The starting design was a 126-residue nanobody modelled against an Lsm domain-containing protein from Venturia, with all three CDRs on the target and CDR3 lying along one of its strands. The structures and binding outcomes here are all predictions, with no measurements behind them.

Target sequence: MDPYTYLMQFVNQTLRIEIHDERFFIGRLKCVDQGCNLILVGTHEYRPPTDVQDQRRLITLGRHPTGHIPYESRFVGLVVIPKTQQRRLELEQQASDTNARAPFQLSPHGDHREPLRLV

Starting nanobody: QVQLVESGGGSVQAGGSLRLSCAASGNIESIAARGWFRQAPGKEREGVAALHVILRWIYYADSVKGRFTVSLDNAKNTVYLQMNSLKPEDTALYYCAAGNRFFDDLDRWLNSVDYWGQGTQVTVSA

The two are predicted to dock like this:
């Protein structure tokens, strides 16, 4: 399945999109263009804290005070996520069902998926 | 634009409970943070609790931890503050607050609140 047709399946669904500078966005996918750029609406931006690597280490060791990385966030509304920035895409997890669509990686062949990773 | 309407204030004796409500209307999709601040006479406004509306992260001022609980009813777009084991020092005008930005620090959030309610008085007698 080509990447464009694959991404179109998620239109009107809520995605979490991580980009290469470790920010992530949660918003509803509105459009996919021919270059596989993603247009999100109702979108919130999440920025990692400066010490994010220390925070991750504490979580791995089971010593983190809250159990989550304290991202700061802001509403940004309509955003375009370029294909070249898309590091990881995840679907919003359903309450009783974790086998929603797996995270997908854009492939020139359109045929390989890694399992959904929950955050 | 977002409008906030709080209710539920009143007078109680020390050790009593109150539940405040804050209904939101308007462009609520833009809200990342909701919560409560309070201001006693002659004092600065201080943070009580904050909630991230998407990720449901919650944090409280140290003075209210274990006594106050924030919750969100999505169907009614309403945030609640359940206040238990009330003390005379909890006496204040309580404001609901909402903002387009979320911080894990109530003081930082105070400076970034975009919308305020009109306030509801809570009075705790000895």
């Amino acid at each position: 399945m080509d990447p464009y047709t694959y991404l179109m399946q998620f239109v009107n669904q809520t995605l979490r999109i991580e980009i290469h500078d470790e920010r992530f966005f949660i918003g509803r996918l509105k459009c996919v263009d021919q270059g596989c750029n993603l247009i999100l609406v109702g979108t919130h931006e999440y920025r990692p804290p400066t010490d994010v690597q220390d925070q991750r280490r504490l979580i791995t060791l089971g010593r983190h005070p809250t159990g989550h990385i304290p991202y700061e966030s802001r509403f940004v509304g309509l955003v375009v996520i370029p294909k070249t920035q898309q590091r990881r895409l995840e679907l919003e997890q359903q309450a009783s069902d974790t086998n929603a669509r797996a995270p997908f990686q854009l492939s020139p062949h359109g045929d390989h998926r890694e399992p959904l990773r929950l955050v | 634009q977002v409008q906030l309407v709080e209710s539920g204030g009143g007078s109680v004796q020390a050790g009593g409970s109150l539940r405040l409500s804050c209904a939101a209307s308007g462009n609520i999709e833009s809200i990342a943070a909701r919560g409560w601040f309070r201001q006693a006479p002659g004092k600065e406004r201080e943070g009580v609790a904050a909630l991230h509306v998407i990720l449901r992260w919650i944090y409280y001022a140290d003075s209210v931890k274990g006594r106050f609980t924030v919750s969100l009813d999505n169907a009614k777009n309403t945030v609640y503050l359940q206040m238990n084991s009330l003390k005379p020092e909890d006496t204040a005008l309580y404001y609901c607050a909402a903002g387009n930005r979320f911080f894990d620090d109530l003081d930082r959030w105070l400076n970034s609140v975009d919308y305020w309610g009109q306030g509801t008085q809570v009075t705790v007698s000895a």

Numbering runs sequentially along each chain, not by an antibody scheme. In CDR3, N100 and F102 made backbone-to-backbone hydrogen bonds with target F75 and S73. R101, F103 and D104 lay against target R74, E72 and P70, respectively, and R108 formed a salt bridge with that E72. In CDR1, E29 made a backbone hydrogen bond to target H44 and S30 touched target F75. CDR2 covered target H44, Y46, H68 and Y71 with H52, I54, L55 and W57. Each mutant was built on the best design so far, the baseline, and substitutions always refer to the nanobody.

## W57N

W57N, in CDR2, was expected to bind about as well as the starting design and was not kept. The tryptophan had rested on target H68 and Y71, while asparagine reached only H68. That suggested the large indole and its Y71 contact were dispensable.

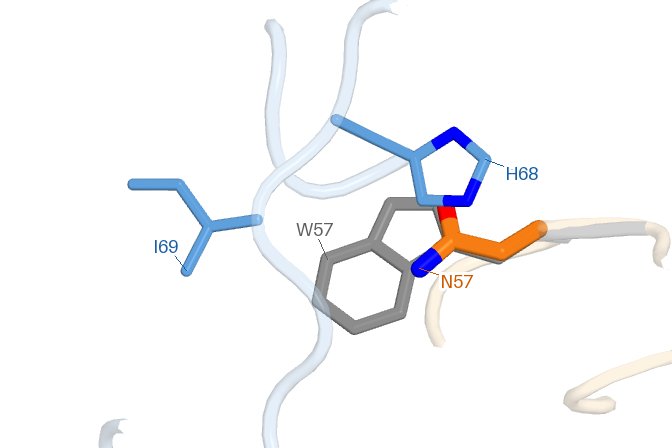
W57N beside target H68 and I69, with the old binder laid onto the new pose, the old side chain gray, the new one orange and target residues blue. These views use one predicted model apiece and draw its polar contacts as dashes; a bond that most other predictions lack is treated as absent in the text.

## E29D+L55I+F102Y

With one substitution in each CDR, E29D+L55I+F102Y was expected to be a weaker binder. E29 and F102 had made backbone hydrogen bonds to target H44 and S73, and L55 had leaned on target Y46. Although each exchange was conservative, the mutant could not be placed reliably, and the loss could not be assigned to any one of them.

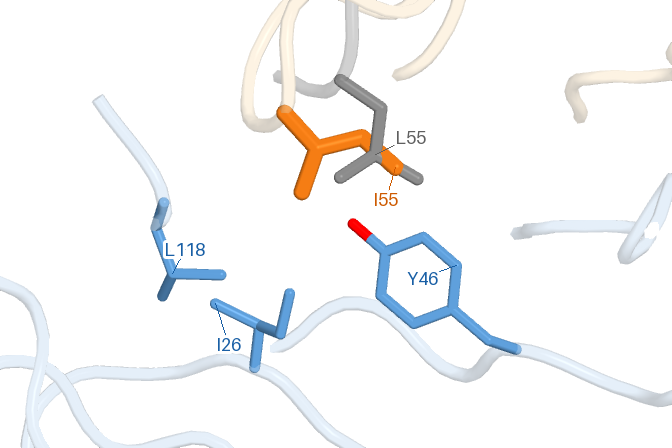
The L55I substitution with target I26, Y46 and L118.

## A32I

A32I, in CDR1, was predicted to give a much weaker binder. The alanine had only grazed target H44 and S73, and with isoleucine no dependable pose emerged. A bulky, branched side chain probably did not fit so near the strand that CDR3 paired with.

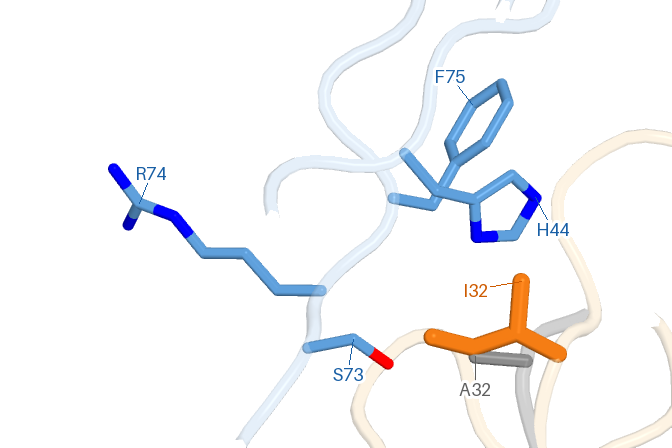
A32I laid onto the earlier design's pose, with target H44, S73, R74 and F75.

## V53T+W57Y+N100T

The mutant V53T+W57Y+N100T was expected to be a stronger binder and became the baseline. In CDR2, position 53 had no consistent target contact before or after, and Y57 kept target H68 while giving up Y71. In CDR3, T100 preserved the backbone bond to target F75. Threonine favors extended conformations and may have steadied that pairing, but none of the three substitutions was tested alone.

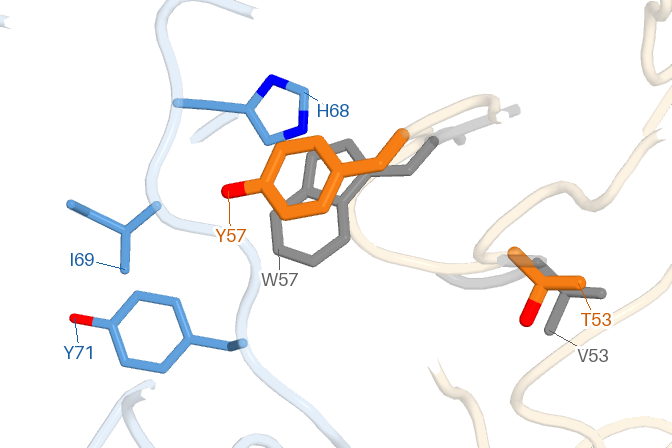
W57Y and V53T, with target H68, I69 and Y71.

## R101F

Introducing R101F into CDR3 produced what was expected to be a weaker binder. Both side chains lay against target R74. Removing a positive charge beside an arginine might seem helpful, and a ring can stack on a guanidinium group, so the contacts did not explain the loss.

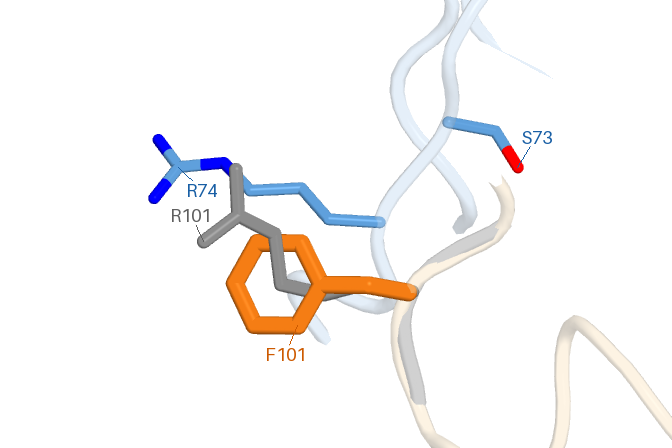
R101F near target S73 and R74, with the old binder laid onto the new pose.

## A32P

For A32P, the expectation was a far weaker binder. Alanine's light touch on target H44 and S73 gave way to a complex with no trustworthy arrangement. Proline restricts the backbone and removes its amide hydrogen, so this position may have been sensitive to loop geometry as well as size.

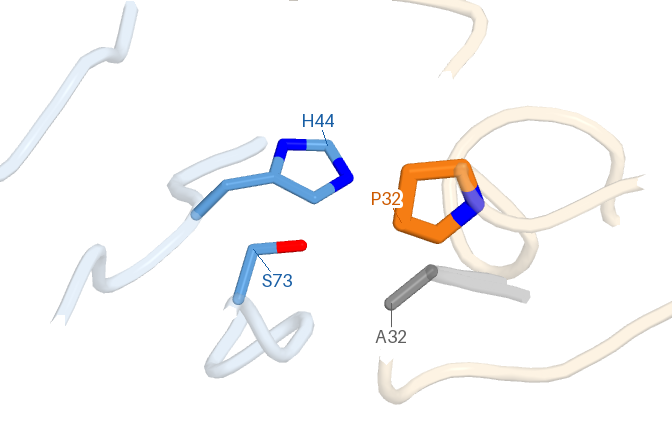
A32P with target H44 and S73.

## R101Y

R101Y was expected to be a weaker binder than the baseline. Tyrosine kept arginine's contact with target R74, as phenylalanine had. Two similar results suggested that a large aromatic ring suited this position poorly, with or without a hydroxyl.

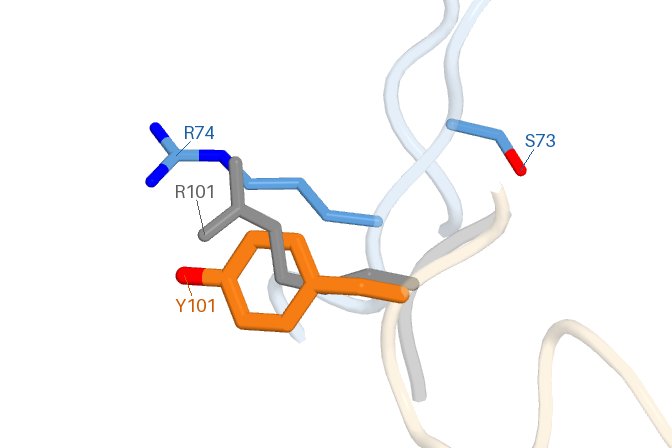
R101Y beside target S73 and R74.

## I31L

The CDR1 substitution I31L left predicted binding essentially unchanged, and isoleucine stayed. Either residue only brushed target H44, consistent with a position at the margin of the interface that could accept another hydrophobic side chain of the same size.

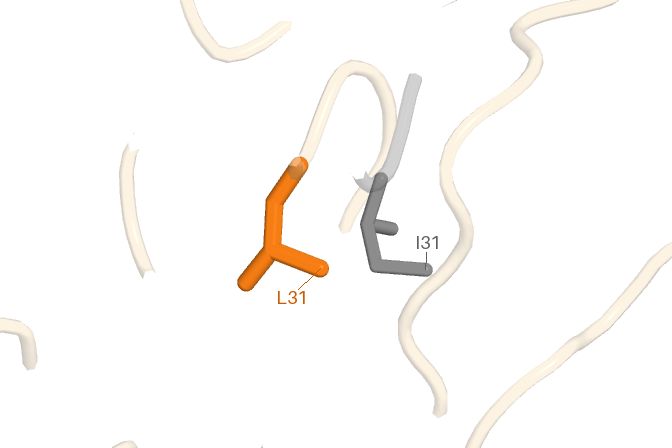
I31L, with no target residue close enough to be drawn.

## R101T

R101T was expected to make a stronger binder and was carried forward. Threonine still lay against target R74. Elsewhere, A32 settled onto target S73 and L55 onto target F24, while Y59 lost a hydrogen bond to target H68. Between the two backbone-paired residues, a compact, uncharged, strand-favoring side chain plausibly fitted better than arginine or either aromatic ring.

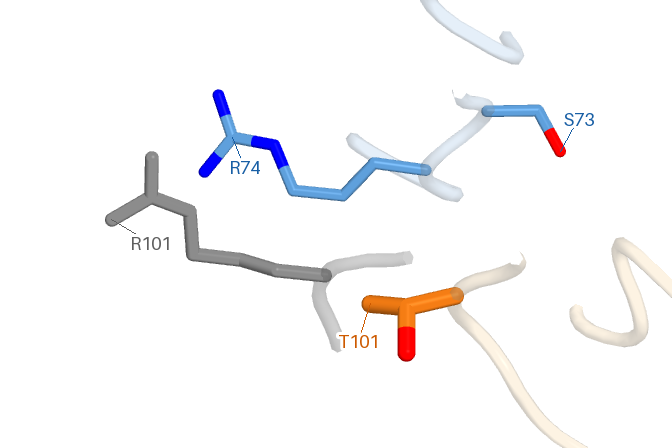
R101T beside target S73 and R74.

## A32S

A32S was expected to be a much weaker binder. Alanine had sat against target S73, whereas serine sat against target H44. New contacts from E29 to target G42 and a hydrogen bond from H52 to target S73 did not compensate. Taken with isoleucine and proline, this implied a tight site where even an added hydroxyl was costly.

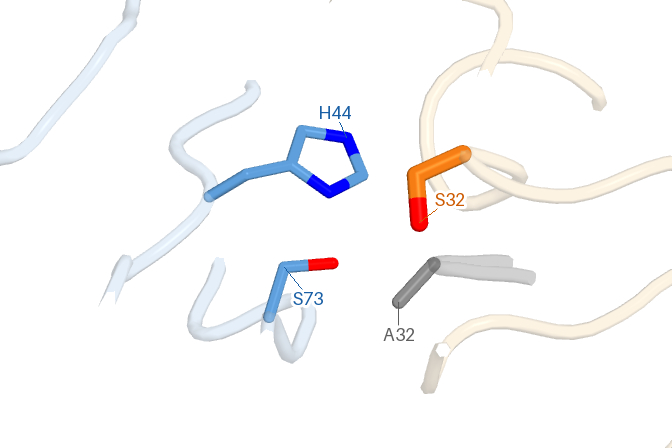
A32S with target H44 and S73.

## F103Y

With F103Y in CDR3, the nanobody was expected to be neither a stronger nor a weaker binder, so the baseline stood. Both rings rested on target E72, and the added hydroxyl found no new interaction with the target.

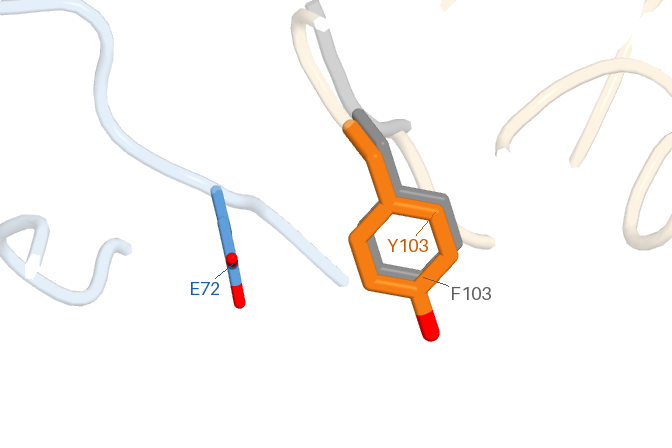
F103Y next to target E72.

## Y57F+T100P+T101H

Combining Y57F+T100P+T101H gave a far weaker binder in the prediction. The original residues had contacted target H68, F75 and R74, respectively, but the mutant's placement was too uncertain to read. Proline was a natural suspect, since it cannot donate a backbone hydrogen bond and tends to disrupt strand pairing, though its effect was not isolated.

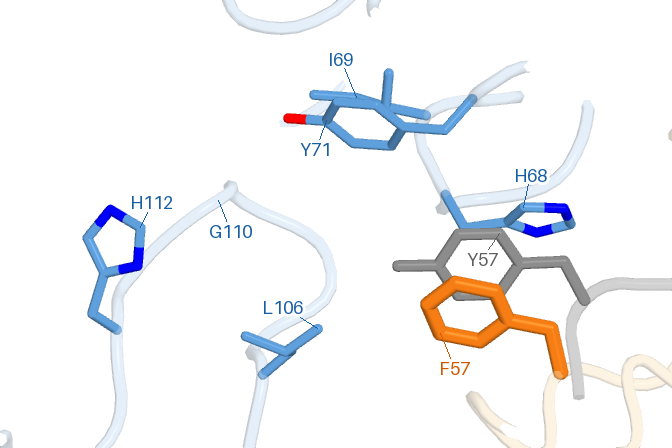
The Y57F substitution among target residues including H68, I69, Y71 and L106.

## T100Y

T100Y was expected to yield a much weaker binder. The backbone bond to target F75 survived, but the nanobody shifted. E29, A32 and L55 came away from target F75, S73 and F24, respectively, while H52 gained a hydrogen bond to target S73. The large ring seemed to unseat the neighboring loops where asparagine and threonine had been accommodated.

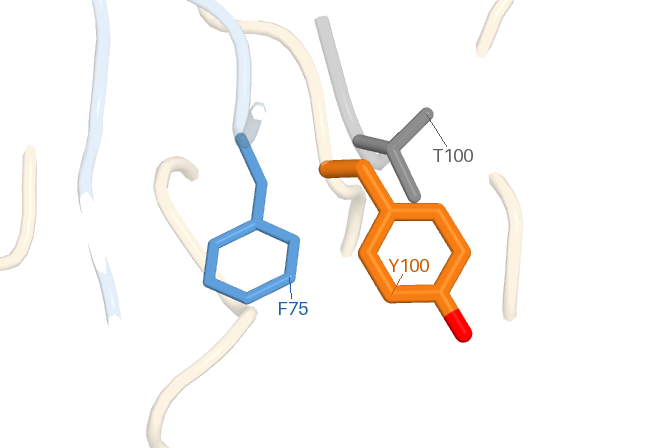
T100Y next to target F75.

## H52D

The CDR2 mutant H52D, expected to be a stronger binder, became the new baseline. Histidine had by now been hydrogen bonding to the backbone of target Y71. Aspartate instead nestled against target Y46 and hydrogen bonded to it, while the pose moved and A32 lost its packing against target S73. A carboxylate is a good acceptor for a tyrosine hydroxyl, which may account for the gain.

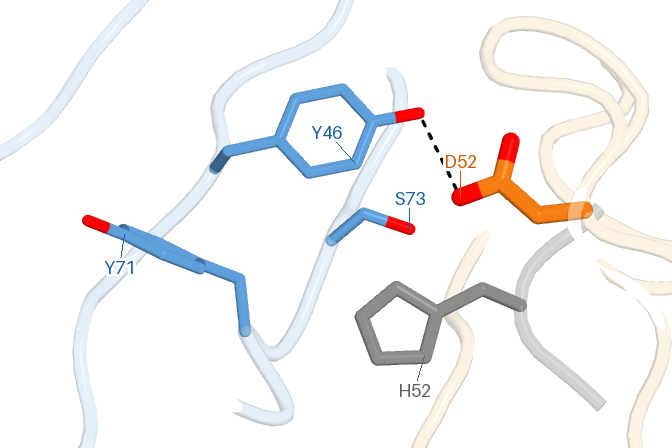
H52D with target Y46, Y71 and S73.

## E29D+S30T+F102S

E29D+S30T+F102S was expected to be a far weaker binder. The shorter D29 only skimmed target H44 and F75, both of which glutamate had engaged, while T30 stayed on F75. S102 retained a backbone hydrogen bond to target S73 and added a hydrogen bond to target Y46.

The pose shifted, bringing I54 onto target Y46 and R56 onto target F104, but D52 lost its hold on Y46 and T100 its backbone bond to target F75. Those losses probably outweighed the gains. E29D had now appeared in two unfavorable combinations, but never alone.

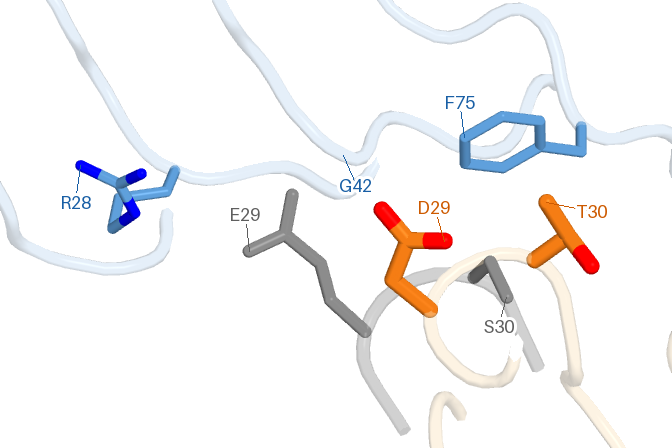
E29D and S30T, with target R28, G42 and F75.

## R56G

R56G, in CDR2, was expected to be a comparable binder and was not adopted. Neither arginine nor glycine held a persistent target contact, so the side chain apparently contributed little in this pose.

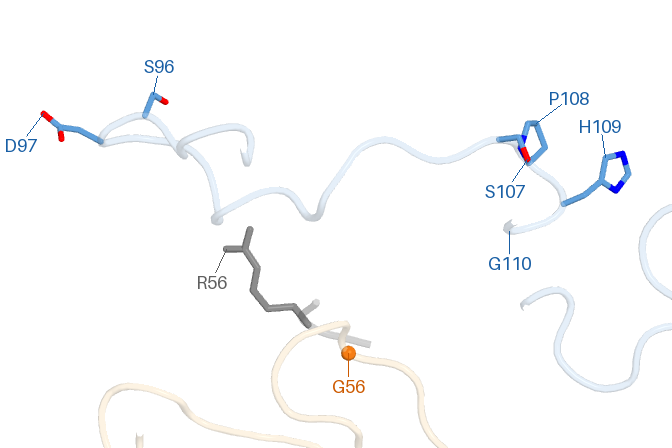
R56G with target S96, D97 and S107 through G110.

## I31V

For I31V, a weaker binder was expected. Valine, like isoleucine, scarcely reached target H44, and E29 even gained a salt bridge with target R28, so the contacts left the result unexplained. Since leucine had been tolerated, the missing volume may have mattered for packing within the nanobody.

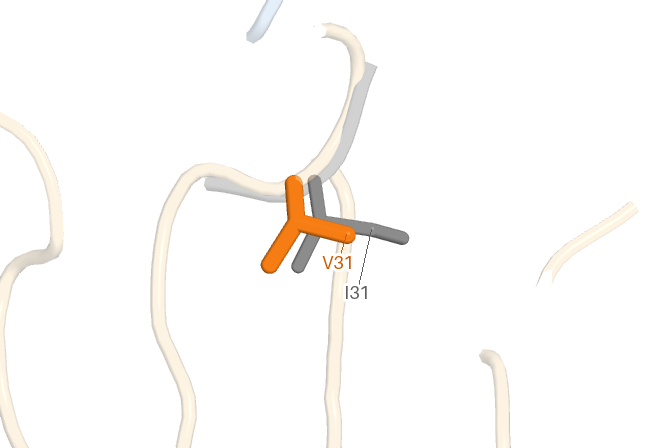
I31V, with no target residue near enough to be drawn.

## D104S

D104S, in CDR3, was expected to be a stronger binder and was kept. Aspartate had pressed against target P70, whereas serine hardly met it. The nanobody repositioned, and I58 in CDR2 gained contacts with target Q105 and L106. A smaller, neutral residue may have allowed a better fit elsewhere at the price of a local contact.

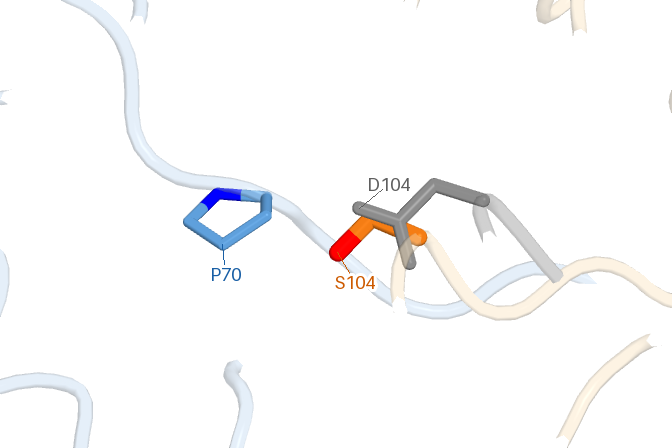
D104S near target P70.

## The final design

The best design carried H52D+V53T+W57Y+N100T+R101T+D104S. It was expected to be a much stronger binder than the starting nanobody, and its interface was modelled with confidence.

Final nanobody: QVQLVESGGGSVQAGGSLRLSCAASGNIESIAARGWFRQAPGKEREGVAALDTILRYIYYADSVKGRFTVSLDNAKNTVYLQMNSLKPEDTALYYCAAGTTFFSDLDRWLNSVDYWGQGTQVTVSA

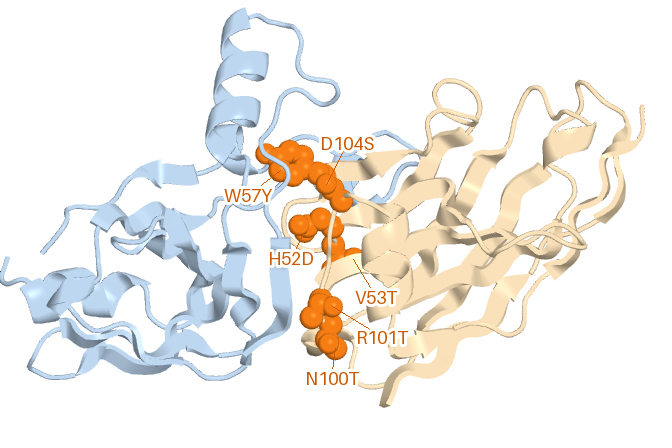
The whole final complex, with the target pale blue, the binder pale orange and the side chains that differ from the start as orange spheres.

## What the predictions favored

The predictions favored a CDR3 paired with the target strand, through backbone bonds from binder positions 100 and 102 to target F75 and S73. Compact residues suited 100 and 101, with the clearest evidence for threonine at 101, against target R74. Phenylalanine or tyrosine served at 103, sharing target E72 with the R108 salt bridge, and serine was preferred to aspartate at 104.

In CDR2, the favored arrangement had aspartate at 52 bonding to target Y46, and hydrophobic I54 and L55 covering target F24, I26, H44 and Y46. Y57 and Y59 met target H68, although 57 did not require a large ring. L51, R56 and I58 gathered around target L106, and framework S71 touched target P103, contacts that were not tested further. In CDR1, E29 and S30 together engaged target G42, H44 and F75, with isoleucine or leucine preferred at 31 and alanine at 32.

The single substitutions to avoid, by these predictions, were isoleucine, proline or even serine at 32, tyrosine at 100, phenylalanine or tyrosine at 101, and valine at 31. Proline at 100, aspartate at 29 and replacements for F102 also deserved caution, though they were disfavored only in combinations.